Fitting a minibinder to an Asp23/Gls24 family protein

An isoleucine at the start of a target helix sits in the middle of this binding site, where three hydrophobic binder side chains meet it. The target is an Asp23/Gls24 family envelope stress response protein from Herbidospora, and its partner is a 93-residue minibinder.

Target sequence: MTTSTGPDARRIAETVASCPGVAALLAGPFGTVATYLPGGSVTGVRLRDEVVEIHVAVRYGRPIPEIVAEVREAVGPLIGDRRVDVMVDDVTETEEARKVGSS

Starting binder: GKYKFIIKKYKEKDEKDPDGELYIFVVKLIDDNGDIQASVRERYPKEFPNPAEVLVERIEELFGIDMSEEFKKELVKKIKNLDDGSEVEFDYD

That isoleucine is Ile64. The binder's third strand reaches it with Val40, and its first helix with Leu62 and Phe63. Alongside, binder Ser39 and Arg41 pair backbone to backbone with the target strand carrying Val86 and Val88.

Nothing here is measured: the structures are computed, and every effect on binding reflects how a structure predictor rates the interface. Each variant makes one edit to the template, the best design so far, and the edit is kept only if the prediction improves.

1. Problem: Binder Asp83 lies in a loop and has no steady contact with the target. What does Asp83Pro do? Solution: Predicted affinity stays about level. Proline makes no lasting contact either, and the loop apparently tolerates its stiffer backbone.

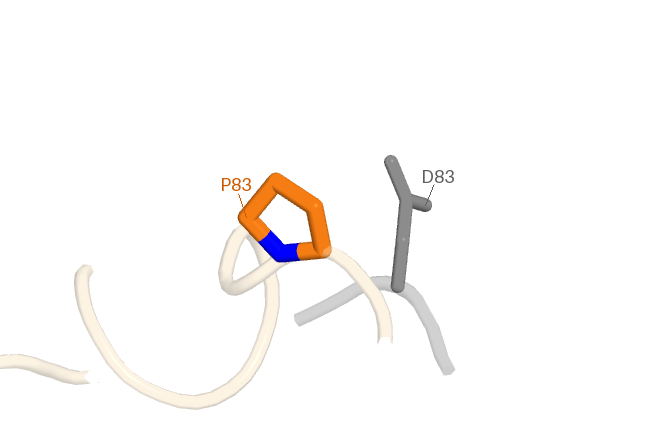
Asp83Pro, with the old side chain gray and the new one orange; target residues, blue in these close-ups, are too distant to appear here. Only one of the repeated predictions is pictured each time, with dashes for its possible hydrogen bonds; the description keeps to bonds found in a majority of the models.

2. Problem: Glu42, in the binder's third strand, has no regular target partner. How does Glu42Pro fare? Solution: The edit is predicted to weaken binding, and the binder can no longer be placed reliably. Glutamate may help maintain this pairing strand, a job for which proline, lacking a backbone NH, is poorly suited.

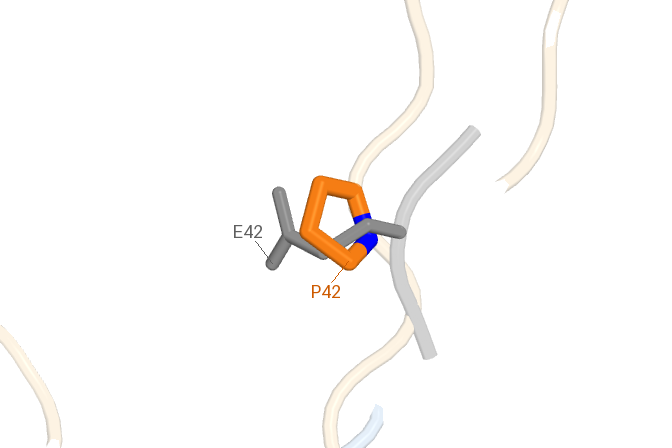
Glu42Pro, with no target residue near enough to draw.

3. Problem: Tyr3, in the binder's first strand, grazes target Pro65. What comes of the larger ring in Tyr3Trp? Solution: The modelled interface is about as good as before. Tryptophan rests against Pro65, while binder Arg43 loses its hydrogen bond to the backbone of target Asp89. The gain and loss may cancel.

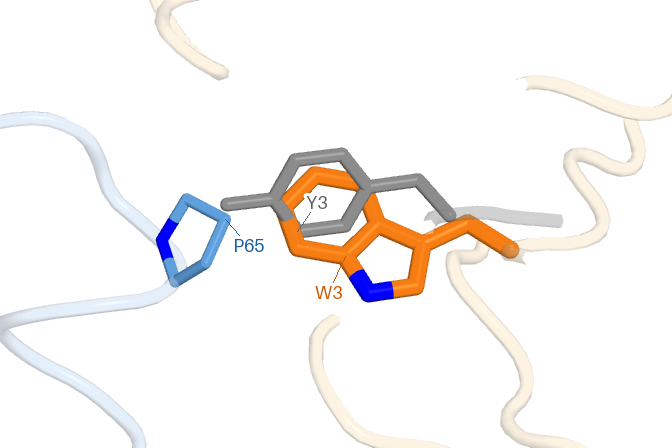
Tyr3Trp beside target Pro65.

4. Problem: Gly1, at the binder's amino terminus, makes no stable target contact. Does Gly1Ser matter? Solution: Predicted affinity rises, and this variant becomes the template. Serine does not engage the target either, so the contacts leave the gain unexplained.

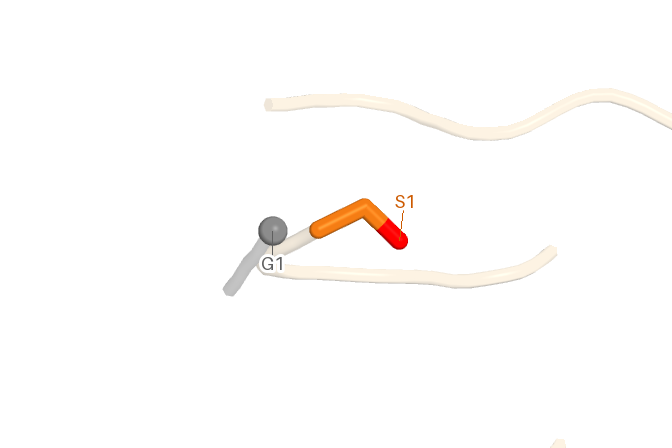
Gly1Ser, with no target residue within drawing range.

5. Problem: Leu62, in the binder's first helix, nestles against target Ile64 and Val91 and shares a backbone hydrogen bond with Ile64. What happens with Leu62Val? Solution: The modelled interface deteriorates sharply, and no dependable binding arrangement emerges. Valine is shorter and branches next to the backbone, so it probably fits both the helix and the hydrophobic patch less well.

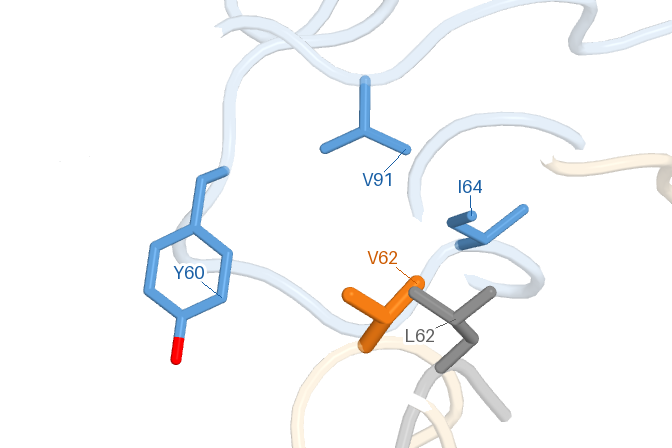
Leu62Val among target Tyr60, Ile64 and Val91.

6. Problem: Leu62Phe puts an aromatic ring where the same leucine meets target Ile64 and Val91. How does the site respond? Solution: Predicted affinity falls. Phenylalanine keeps both contacts and the backbone hydrogen bond, so no missing partner accounts for the loss. Its broad, flat ring may simply fit less snugly.

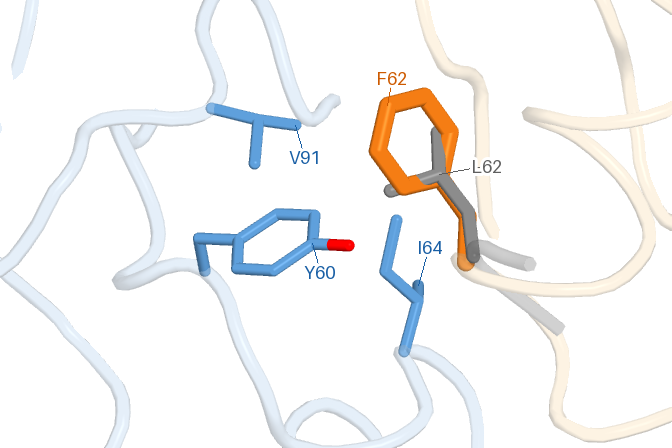
Leu62Phe with target Tyr60, Ile64 and Val91.

7. Problem: What if Leu62Met offers target Ile64 and Val91 a flexible, unbranched chain in place of leucine? Solution: This is predicted to weaken binding. Methionine retains the packing and backbone bond with Ile64 but loses Val91, suggesting that leucine's forked tip is better shaped to cover both.

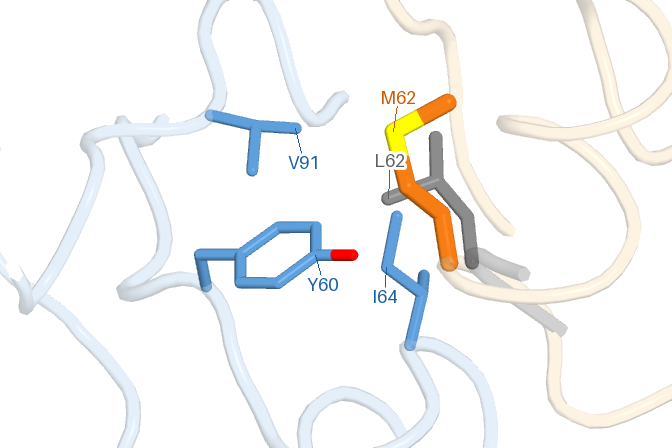
Leu62Met facing target Tyr60, Ile64 and Val91.

8. Problem: Arg58, in the binder's first helix, forms a salt bridge with target Glu93 in the starting design, but only brushes Tyr60, Val91 and Glu93 in this template. What follows from Arg58Gly? Solution: Predicted affinity falls steeply, and the binder's placement becomes uncertain. Glycine cannot offer Glu93 a positive charge, and it may also loosen the helix.

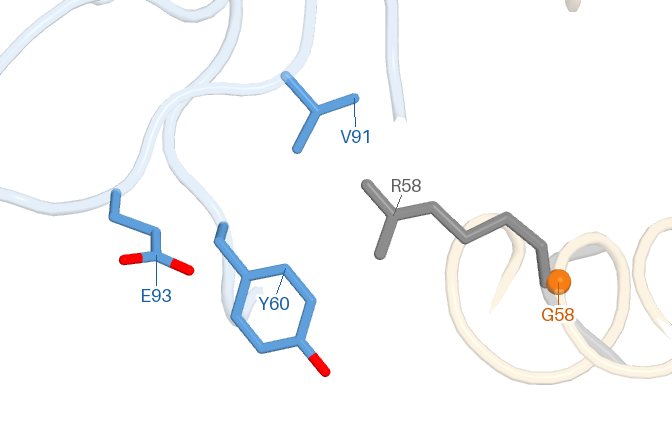
Arg58Gly near target Tyr60, Val91 and Glu93.

9. Problem: Arg43, in the binder's third strand, lightly touches target Asp89. What is the effect of Arg43Trp? Solution: Predicted binding hardly changes. Tryptophan finds no steady partner, which suggests that the arginine's glancing contact contributes little.

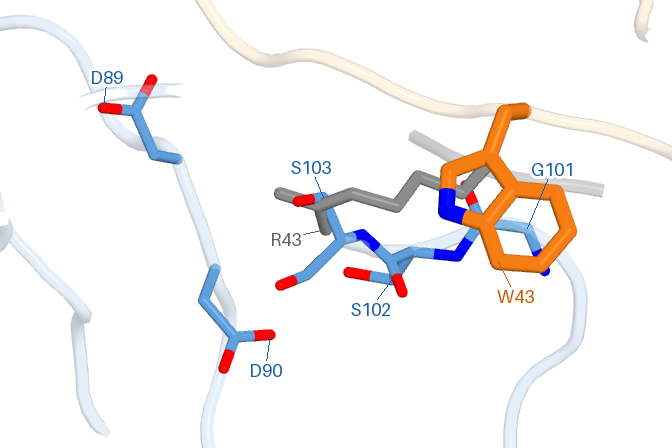
Arg43Trp with target Asp89, Asp90 and Gly101 through Ser103.

10. Problem: Binder Glu42 just reaches target Val91 in this template. What does trimming it with Glu42Ala do? Solution: The edit is predicted to weaken binding greatly, leaving no trustworthy model of the complex. So faint a contact hardly explains this. Since proline also fares poorly, glutamate may be supporting the binder's own structure around the pairing strand.

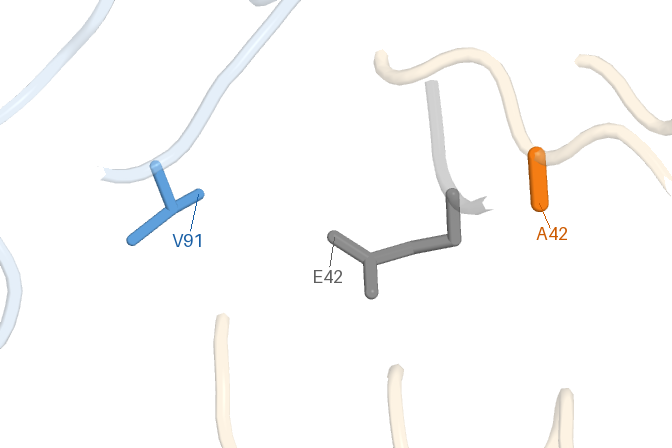
Glu42Ala beside target Val91.

11. Problem: Binder Tyr3 now lies against target Pro65. How does Tyr3Leu compare? Solution: The modelled interface deteriorates. Leucine makes no consistent target contact. Aromatic rings often stack well on proline, which may be why tryptophan is tolerated here and leucine falls short.

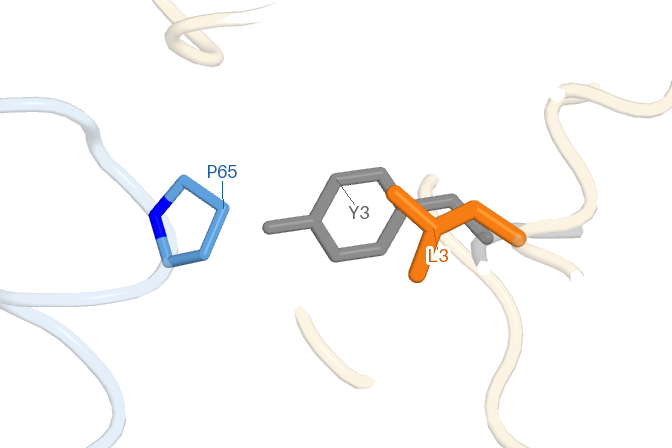
Tyr3Leu beside target Pro65.

12. Problem: Leu62Gln swaps the binder leucine on target Ile64 and Val91 for a polar residue of similar size. What results? Solution: Predicted affinity drops sharply, with no convincing placement of the binder. Burying an amide against these nonpolar side chains would probably cost hydrogen bonds to water without replacing them.

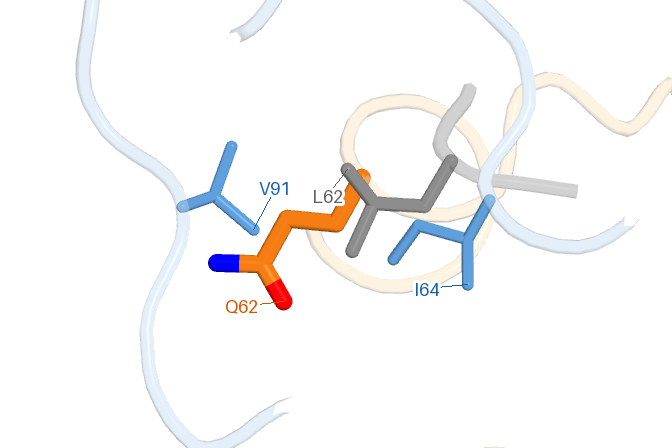
Leu62Gln with target Ile64 and Val91.

13. Problem: Val40, in the binder's third strand, sits against target Ile64 and Val88. What does the extra carbon of Val40Leu do? Solution: It is predicted to strengthen binding greatly, and joins Ser1 in the template. Leu40 itself only skims target Ile64, Val88 and Val91, but contacts change elsewhere. Binder Lys28 meets target Met87, and binder Asp35 leaves target Arg83 to form a salt bridge with Arg72. Binder Tyr3 and Leu29 both release target Pro65. The gain may owe more to this resettling than to leucine's own contacts.

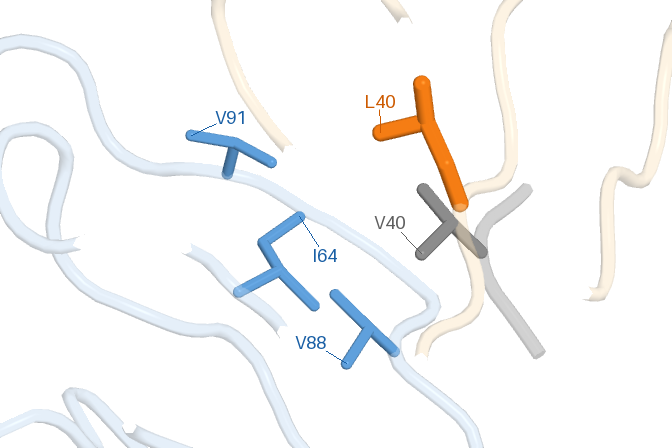
Val40Leu among target Ile64, Val88 and Val91.

14. Problem: Gln37, in the same binder strand, makes glancing contact with target Ile64, Pro65 and Val68. How does Gln37Tyr turn out? Solution: Predicted affinity falls. Tyrosine presses against target Val68 and Arg72, and its backbone hydrogen bonds to Arg72. Binder Leu29, Ile36 and Ala38 also gain contacts, but binder Asp35 loses its salt bridge and Lys28 its contact with target Met87. The lost interactions may be worth more than the new ones.

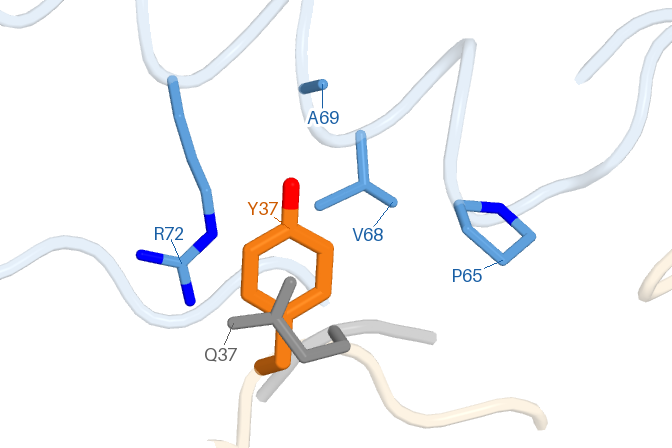
Gln37Tyr alongside target Pro65, Val68, Ala69 and Arg72.

15. Problem: Binder Arg43 has no steady target contact in this template. Does Arg43Asn make a difference? Solution: The modelled interface deteriorates badly. Asparagine has no partner either, yet the binder's Asp35 and Lys28 contacts vanish again, while others appear, including binder Glu12 on target Phe30. Tryptophan is tolerated in the earlier template, so lost charge seems a less likely cause than asparagine's poor suitability for strands.

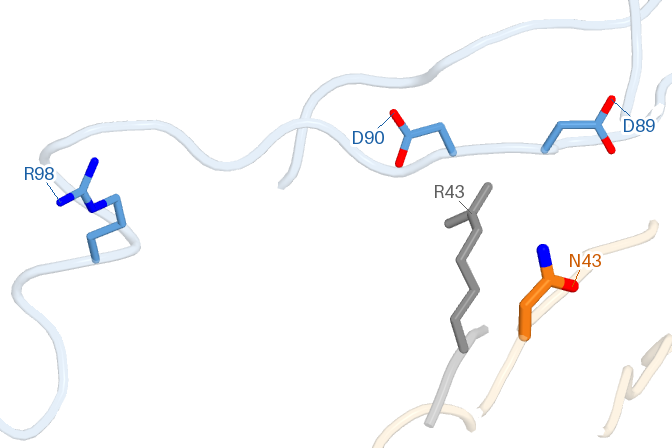
Arg43Asn near target Asp89, Asp90 and Arg98.

16. Problem: Binder Arg58 once again forms a salt bridge with target Glu93 in this template. What does Arg58Val bring? Solution: Predicted affinity plunges. Valine holds no target contact and the binder shifts, losing the Asp35 and Lys28 contacts while gaining others through Leu29 and Ser39. As with glycine, the likely cause is a residue that neither reaches Glu93 nor favors a helix.

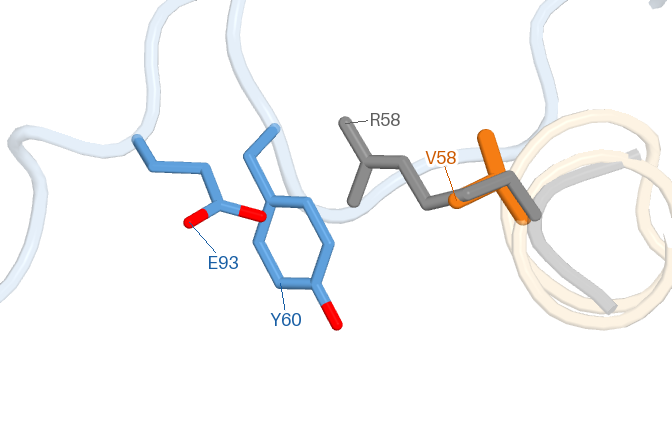
Arg58Val with target Tyr60 and Glu93.

17. Problem: Val76, in the binder's second helix, makes no regular target contact. What about Val76Ile? Solution: Predicted affinity is essentially unchanged. Isoleucine also stays off the target, and the fold seems to accommodate it.

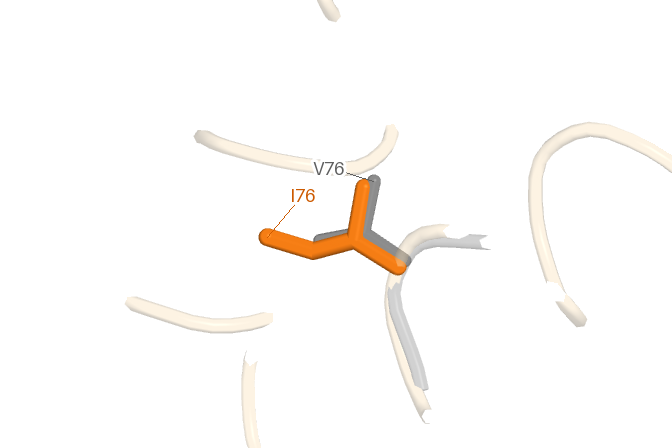
Val76Ile, with no target residue close enough to show.

The best design is variant 13, Gly1Ser/Val40Leu. Its interface is modelled with confidence, and it is predicted to bind far better than the starting design.

Final binder: SKYKFIIKKYKEKDEKDPDGELYIFVVKLIDDNGDIQASLRERYPKEFPNPAEVLVERIEELFGIDMSEEFKKELVKKIKNLDDGSEVEFDYD

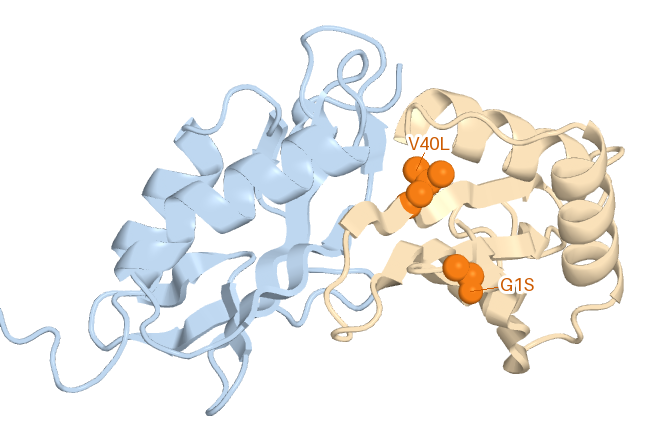
The final complex, with the target pale blue, the binder pale orange and the Gly1Ser/Val40Leu side chains as orange spheres.

What does this target want from a binder? The predictions favor a closely fitted hydrophobic cover for target Ile64 and its neighbors. Binder position 62 prefers leucine to the shorter, aromatic, unbranched and polar alternatives tried, and position 40 prefers leucine to valine. Binder Phe63 covers target Ile64 and Pro65, binder Glu61 hydrogen bonds to target Tyr60, and binder Ser39 and Arg41 hold the backbone of the target strand, though no variant tests these four.

Around that core, the predictions favor complementary charges: binder Arg58 opposite target Glu93 and, on less direct evidence, binder Asp35 opposite target Arg72. They also favor keeping the binder's Glu42 and an aromatic ring at position 3. The binder choices they discourage are glycine or valine at 58, proline or alanine at 42, asparagine at 43 and tyrosine at 37, even though that tyrosine adds contacts of its own.